Client: Which surface of the target does the binder cover?

Consultant: A mostly helical patch with a nonpolar middle and charged edges, on a Tessaracoccus protein containing an RNA polymerase sigma factor 70 region 4 type 2 domain. Every structure and outcome here is a computed prediction, not a measurement.

Client: The target sequence is MFELNATKVRAYAIRRVGHDSADDIVSEVFATAWRRRHDVPEPALAWLLRTAHHAVAHERRSLARRLGVRDAVAGNLTDTSSPGADASGRALAESVLSQLAPTDAEILRLTAWEQLTPSEIAVVLDLSDSAARTRLMRARQRAKRLLDEPPAPSRAAAVPQLQGEPS

The starting binder, a 72-residue minibinder, is MKVFRSLFEELSESSKRNVRERLEEAREKNGGYPSPEYIEILREVLPDLQLLLDIVSDEEVEEFFELFRRYD

Predicted complex (target, then binder):
């Protein structure tokens, strides 16, 4: 039963932290599942991906501290040396995702790459079913607008970042 | 749809033909209209586009498929 889920957890980790970190994420997820085996539901995938989601977030924070900067592209750190249109498509997808709130970007990733239902996404991200459905719908709408029109400045965009961040 | 037209034009000739051939095989199997199988074909051949294809409407996905079907 874990063999198919291990493949899916690995793919999830590779897409978010790259090949080098993915094995550690998988090992942590299944160690946690073994320790908490009485709490793991059937089917287990959404629970395992929730565990992976937390492990990935921890890994990204650890990397950011070691580098001393925030890694803005941590969501796709794998090598992508493919030339041509495939690279343009990836760059466009990353541009769209970077303009969304992190949770909304993750909802879109979980839908497109992991092919999760809204109920499964709710488990992974600790949302209610209704919140996951609503946010998915709105995330798609916003992403669609970003695809159809470049993020051109409106009056809000012309002003908001001129002021320094107060602390 | 303008974005997908630009992406289509940037694809190599061999990639365009590969996608077209895979879509034609699926069309013959399914009787000639888009299906979830068409989306899976694009996931396999153009994995970098699958997130974008999930965002757009079914009508826009069909229009994108038509670019490949018309390609010779």
């Amino acid at each position: 039963m874990f063999e198919l889920n291990a493949t899916k957890v690995r793919a999830y980790a590779i897409r978010r932290v790259g090949h080098d970190s993915a094995d550690d994420i998988v090992s942590e997820v299944f160690a946690t599942a073994w320790r908490r085996r009485h709490d793991v539901p059937e089917p287990a995938l959404a629970w395992l991906l929730r565990t992976a989601h937390h492990a990935v977030a921890h890994e990204r924070r650890s990397l950011a501290r070691r580098l001393g900067v925030r890694d803005a592209v941590a969501g796709n750190l794998t090598d992508t040396s493919s030339p041509g249109a495939d690279a343009s498509g990836r760059a466009l997808a990353e541009s769209v995702l970077s303009q969304l709130a992190p949770t909304d970007a993750e909802i879109l990733r979980l839908t497109a790459w992991e092919q999760l239902t809204p109920s499964e996404i709710a488990v992974v991200l600790d949302l209610s079913d209704s919140a996951a459905r609503t946010r998915l719908m709105r995330a798609r709408q916003r992403a669609k607008r970003l695809l159809d029109e470049p993020p051109a400045p409106s009056r809000a965009a012309a002003v908001p970042q001129l002021q320094g961040e107060p602390s | 749809m303008k974005v997908f037209r630009s992406l289509f034009e940037e694809l190599s000739e061999s990639s365009k033909r590969n996608v077209r051939e895979r879509l034609e095989e699926a069309r013959e199997k399914n009787g000639g209209y888009p299906s979830p199988e068409y989306i899976e074909i694009l996931r396999e051949v153009l994995p970098d586009l699958q997130l974008l294809l999930d965002i757009v409407s079914d009508e826009e996905v069909e229009e994108f498929f038509e670019l490949f079907r018309r390609y010779d």

Would L11R+Q50E outcompete it?

Consultant: No, it is predicted to lose. The binder's loop residue Leu11 rests on target Ala85, and its Gln50 on target Trp113. Charge may suit these nonpolar partners poorly, but the variant has no reliable placement to check.

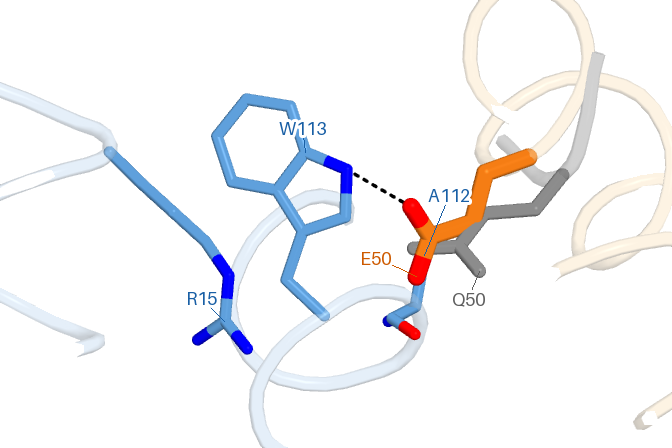
Q50E near target Ala112 and Trp113, with the old side chain gray, the new orange and target residues blue. The close-ups each come from a single predicted structure, whose polar contacts are dashed; the description keeps to bonds found in a majority of the models.

Client: After D48L+L49S+L51K, does binding go down?

Consultant: Yes, predicted binding falls sharply, leaving no dependable pose. In the binder's fourth helix, Asp48 pairs with target Arg90, Leu49 touches target Gly89, and Leu51 nestles among target Ala93, Leu97, Arg109, Ala112 and Trp113. Burying lysine there is probably costly.

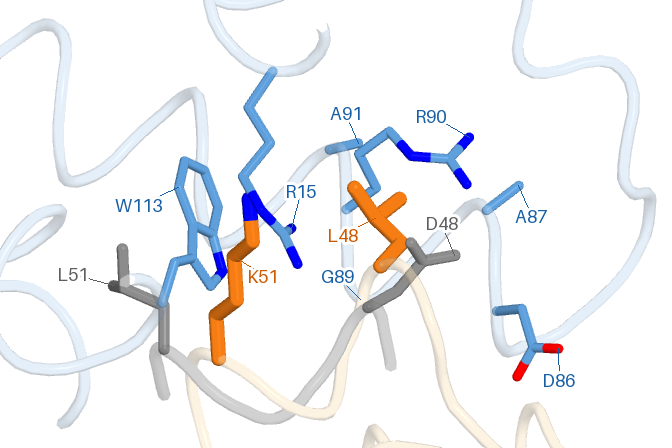
L51K and D48L, overlaid on the earlier pose, near target Asp86, Arg90 and Trp113.

Client: Is E10W+R43L+D48Y likely to hurt the interaction?

Consultant: Yes, it likely does. The binder gives up Glu10, hydrogen-bonded to target Ser88, Arg43, which grazes target Ala112, and salt-bridging Asp48. With the new pose uncertain, I cannot apportion blame.

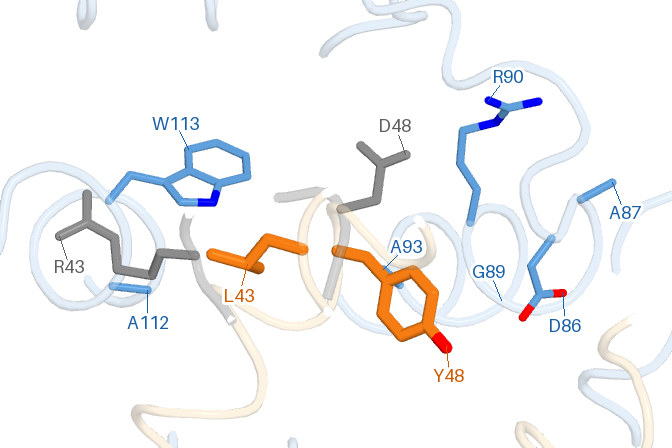
D48Y and R43L near target Asp86, Arg90 and Ala112.

Client: Would L7I+L51E+L52W beat the starting binder?

Consultant: No, it is predicted to lose badly, without settling into place. Binder Leu7 touches target Ser88, while binder Leu52 fits against target Leu92, Ala93 and Leu147. Tryptophan may crowd that spot, and binder position 51 again puts charge into nonpolar surroundings.

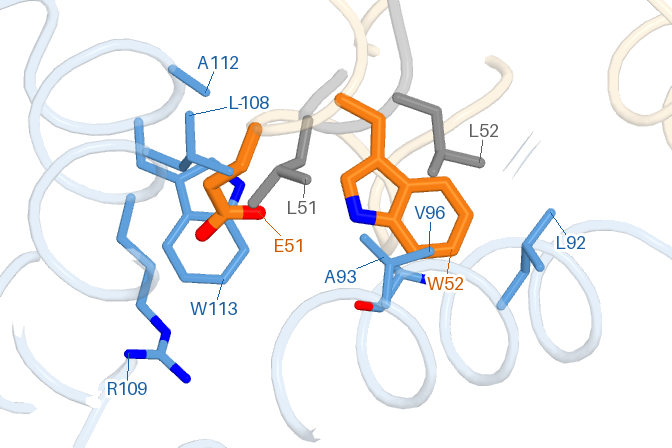
L52W and L51E, overlaid on the earlier pose, near target Leu92, Ala93 and Trp113.

Client: Does D54K+E60Q lower binding?

Consultant: Yes, in the prediction. The binder's Asp54 and Glu60 form salt bridges with the target's Arg140 and Lys144. Both acids go, and lysine could repel the arginine, although the new geometry is uncertain.

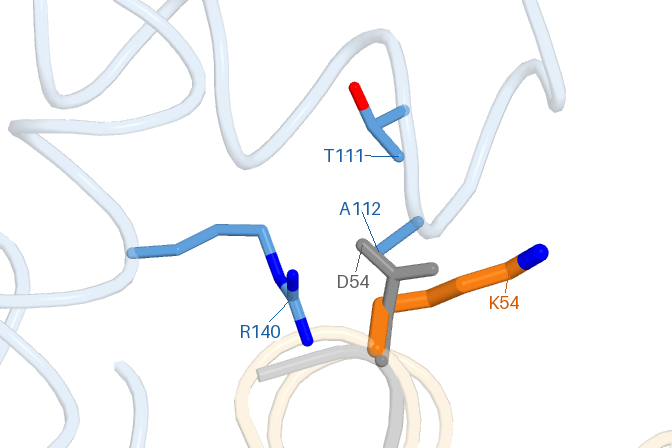
D54K near target Ala112 and Arg140.

Client: Might L46N+Q50F harm the interaction?

Consultant: Yes, it likely does. Binder Leu46 skims target Asp86 from a loop. Phenylalanine at binder position 50 may be too bulky beside target Trp113, but no trustworthy pose shows this.

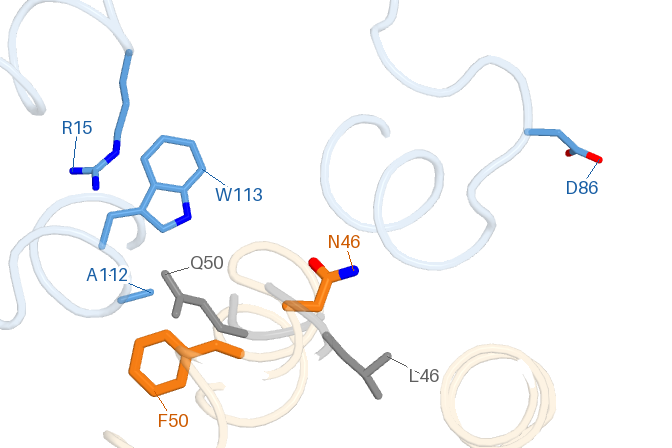
Q50F and L46N near target Asp86 and Trp113.

Client: Would E10D+E60M win out?

Consultant: No, it is expected to lose, and its placement is unclear. Aspartate shortens the binder's reach toward target Ser88, and methionine cannot form a salt bridge with target Lys144.

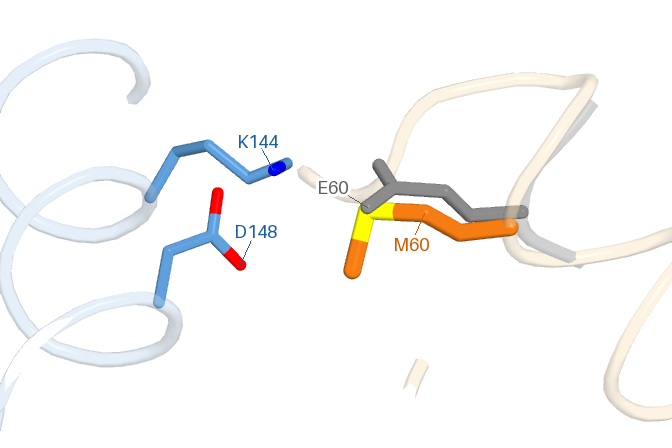
E60M, overlaid on the earlier pose, near target Lys144 and Asp148.

Client: After E40Q+Q50A, does binding drop?

Consultant: No, predicted binding rises, making this the current lead. Binder Gln40 brushes target Gln115, where glutamate had no steady contact. Binder Ala50 touches target Ala112 as well as Trp113, and binder Pro47 gains a backbone hydrogen bond to that tryptophan. A small side chain may let the helix sit closer.

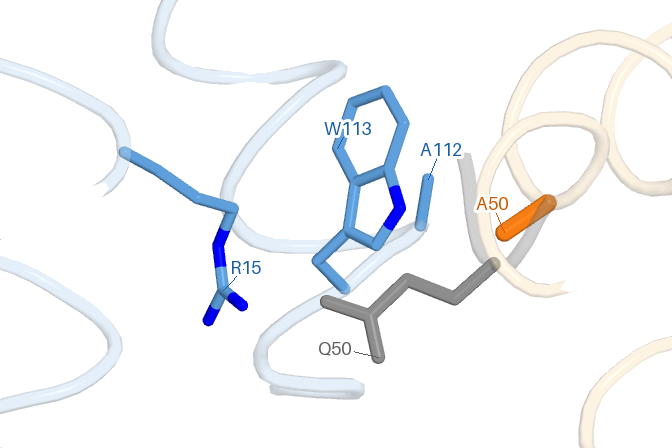
Q50A near target Ala112 and Trp113.

Client: Is D48G+L49F+L51I likely to hurt?

Consultant: No, it should help, and it becomes the current lead. Binder Gly48 trades the salt bridge for backbone hydrogen bonds with target Asp86 and Arg90, and no longer puts an acid near that aspartate. Binder Phe49 covers target Asp86 as well as Gly89, while binder Ile51 keeps leucine's contacts and adds target Arg109. The three share the credit.

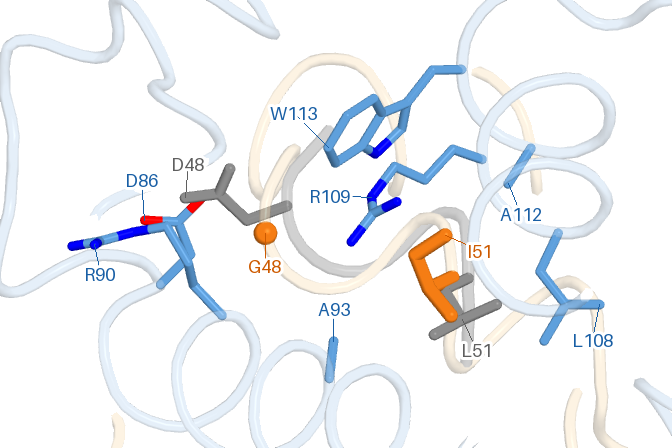
L51I and D48G near target Asp86, Arg90, Leu108 and Trp113.

Client: Would V3M+N18E outcompete the current lead?

Consultant: Probably not; they look evenly matched in the prediction, so the lead stays. Binder Met3 presses on target Leu92 and Leu147, which valine only grazes, without evident benefit. Binder position 18 has no steady contact either way.

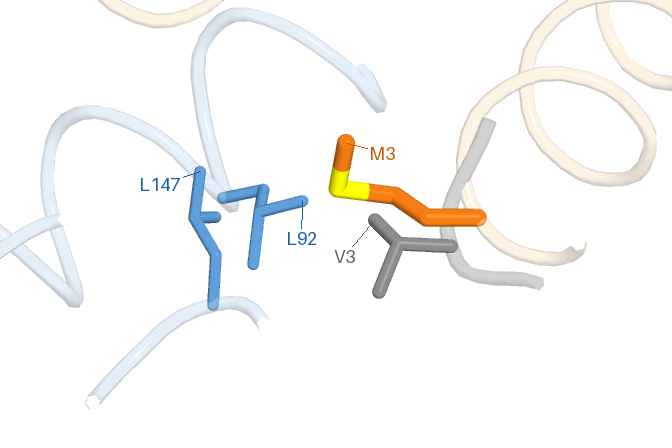
V3M near target Leu92 and Leu147.

Client: Does binding fall with E10D+S12P?

Consultant: No, predicted binding stays level, and neither is kept. Binder Asp10 retains the hydrogen bond to target Ser88, and binder Pro12 adds contact with target Ala85. That suggests E60M was the likelier problem in the earlier step with E10D.

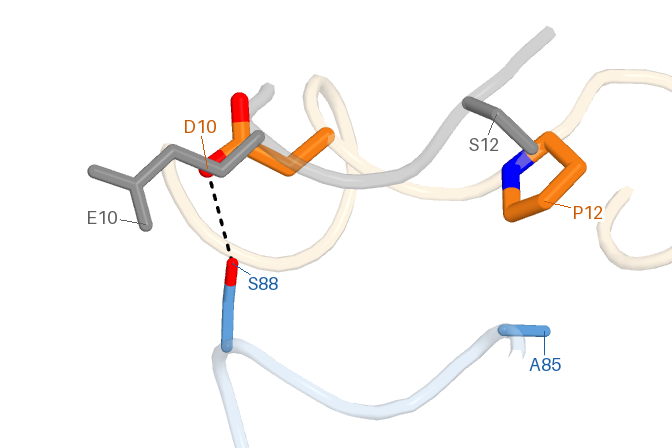
E10D and S12P near target Ala85 and Ser88.

Client: Could E21R+S35L damage the interaction?

Consultant: No, it probably stays the same, as does the lead. Neither binder position steadily touches the target, before or after.

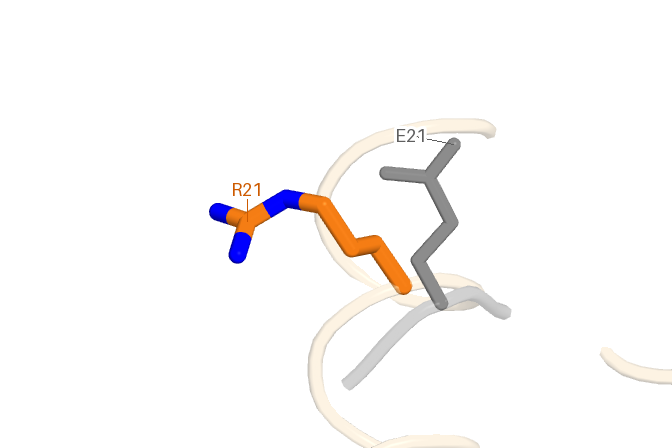
E21R, with no target residue close enough to draw.

Client: Would P47D+A50R beat the current lead?

Consultant: No, it is predicted to lose heavily. Binder Asp47 replaces proline's packing on target Asp86 with a backbone hydrogen bond and pairs with target Arg15. But binder Arg50 brings like charge near that arginine, and binder Arg43 loses its hydrogen bond to the backbone of target Ala112.

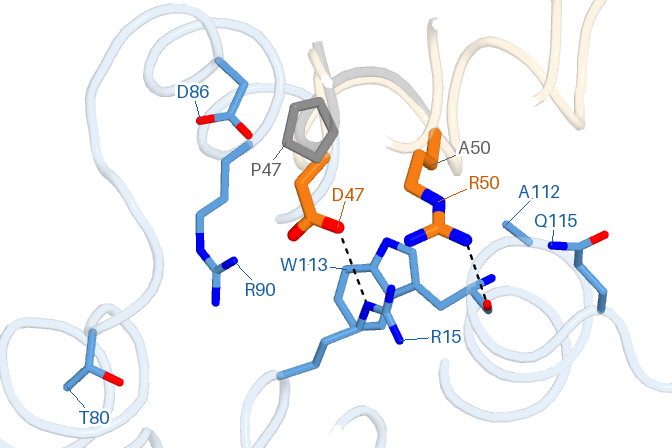
P47D and A50R near target Arg15, Asp86 and Trp113.

Client: After Q40W+F49V+E60Q, does binding decline?

Consultant: Yes, it is predicted to. In the lead, binder Gln40 hydrogen-bonds to target Gln115, which tryptophan merely brushes. Binder Val49 makes a backbone hydrogen bond to target Asp86 but loses the ring's packing, and binder Gln60 forfeits the salt bridge to target Lys144.

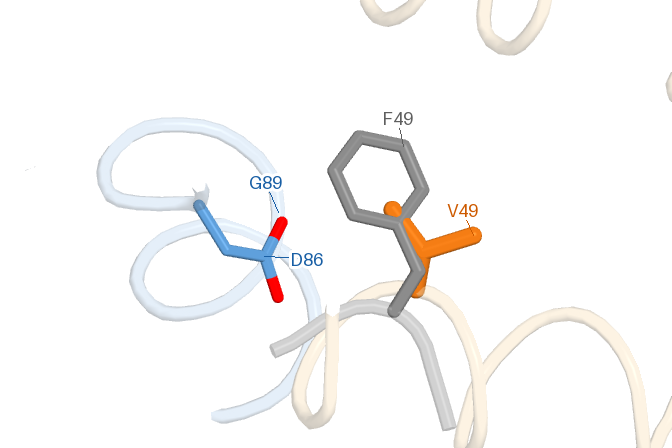
F49V near target Asp86 and Gly89.

Client: Is Q40A+R43I likely to do harm?

Consultant: Yes, it likely is. The binder's third helix loses its hydrogen bonds to target Gln115 and Ala112. Binder Ile43 leans on target Trp113 and Gln115 instead, which apparently does not compensate.

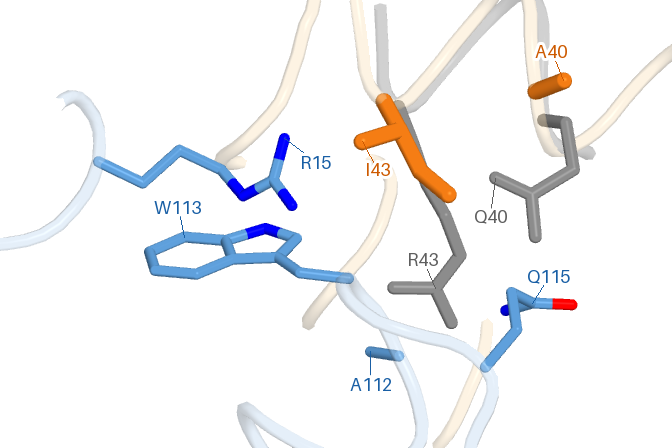
R43I and Q40A, with the old binder overlaid on the new pose, near target Ala112, Trp113 and Gln115.

Client: Would R43L+L46F come out ahead?

Consultant: No, it is predicted to fall far behind, with no reliable pose. Leucine cannot supply binder Arg43's hydrogen bond, and phenylalanine may fit poorly where binder Leu46 meets target Asp86.

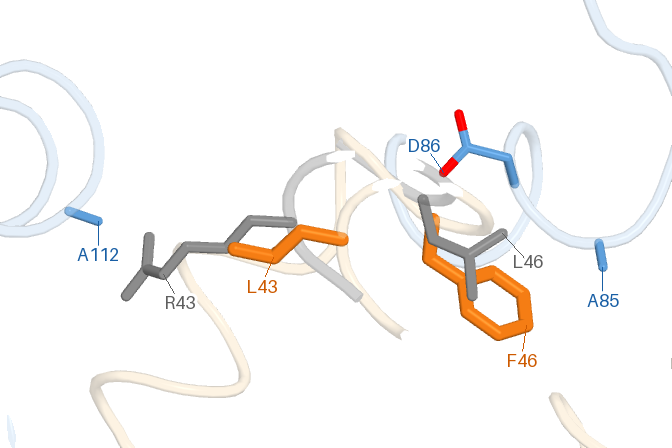
L46F and R43L near target Asp86 and Ala112.

Client: Does P47E+V56R reduce binding?

Consultant: Yes, predicted binding drops steeply. Binder Glu47 pairs with target Arg15, and binder Arg56 with target Asp148. However, the new arginine sits near positive target Lys144, where valine packed. The binder shifts, losing its Arg43 hydrogen bond and Leu46 contact, so new salt bridges may not repay a disturbed fit.

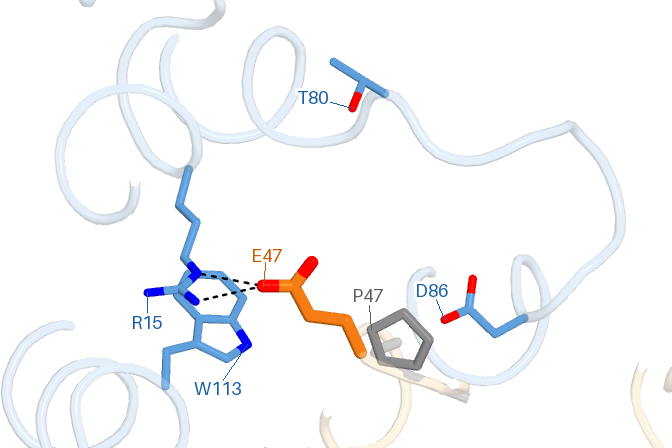
P47E near target Arg15 and Asp86.

Client: Is M1S+S35L likely to hurt?

Consultant: No, it should help, and it becomes the current lead. Neither binder position steadily touches the target before or after, so contacts do not explain the gain.

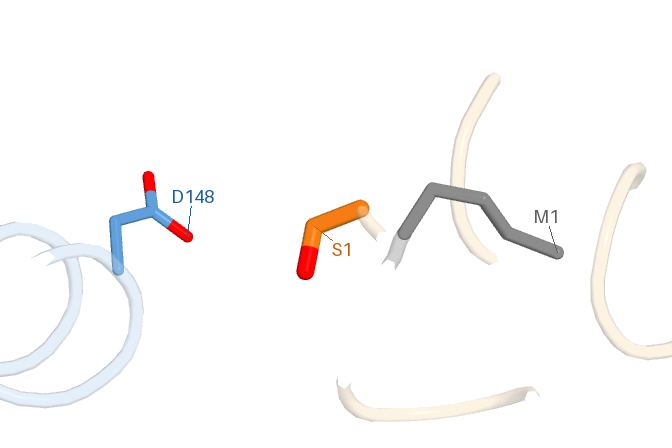
M1S near target Asp148.

Client: Which design is best overall?

Consultant: That one, carrying M1S+S35L+E40Q+D48G+L49F+Q50A+L51I. It is predicted to bind far better than the start, with a confidently modelled interface. Its sequence is SKVFRSLFEELSESSKRNVRERLEEAREKNGGYPLPEYIQILREVLPGFAILLDIVSDEEVEEFFELFRRYD

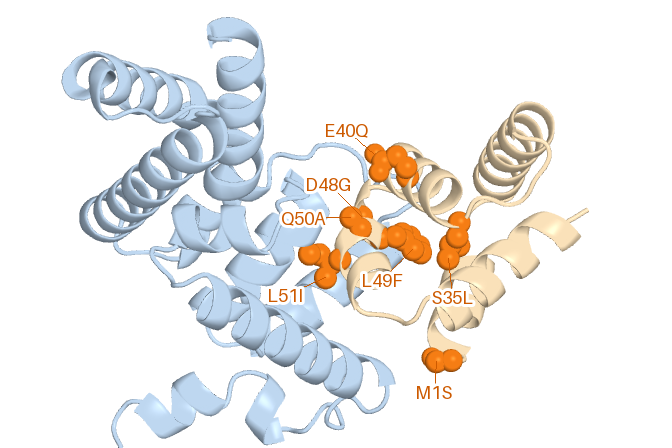
The final complex, target pale blue and binder pale orange, with side chains changed from the start as orange spheres.

Client: What does this target want from a binder?

Consultant: The predictions favor a nonpolar core on the binder's fourth helix, with Ile51, Leu52 and Ile55 covering target Ala93, Leu97, Leu108, Trp113 and Leu147. Beside it, they favor small residues at binder positions 48 and 50, and packing against target Asp86 from binder Leu46, Pro47 and Phe49.

Around the edge, they favor binder acids at 54 and 60 facing target Arg140 and Lys144, and hydrogen bonds from binder Arg43 to target Ala112 and from an acid at 10 to target Ser88. They argue against charge at binder positions 47, 51 and 56, bulk at 48, 50 and 52, and nonpolar replacements for Arg43. Since substitutions always come in groups, each single-position preference remains an inference.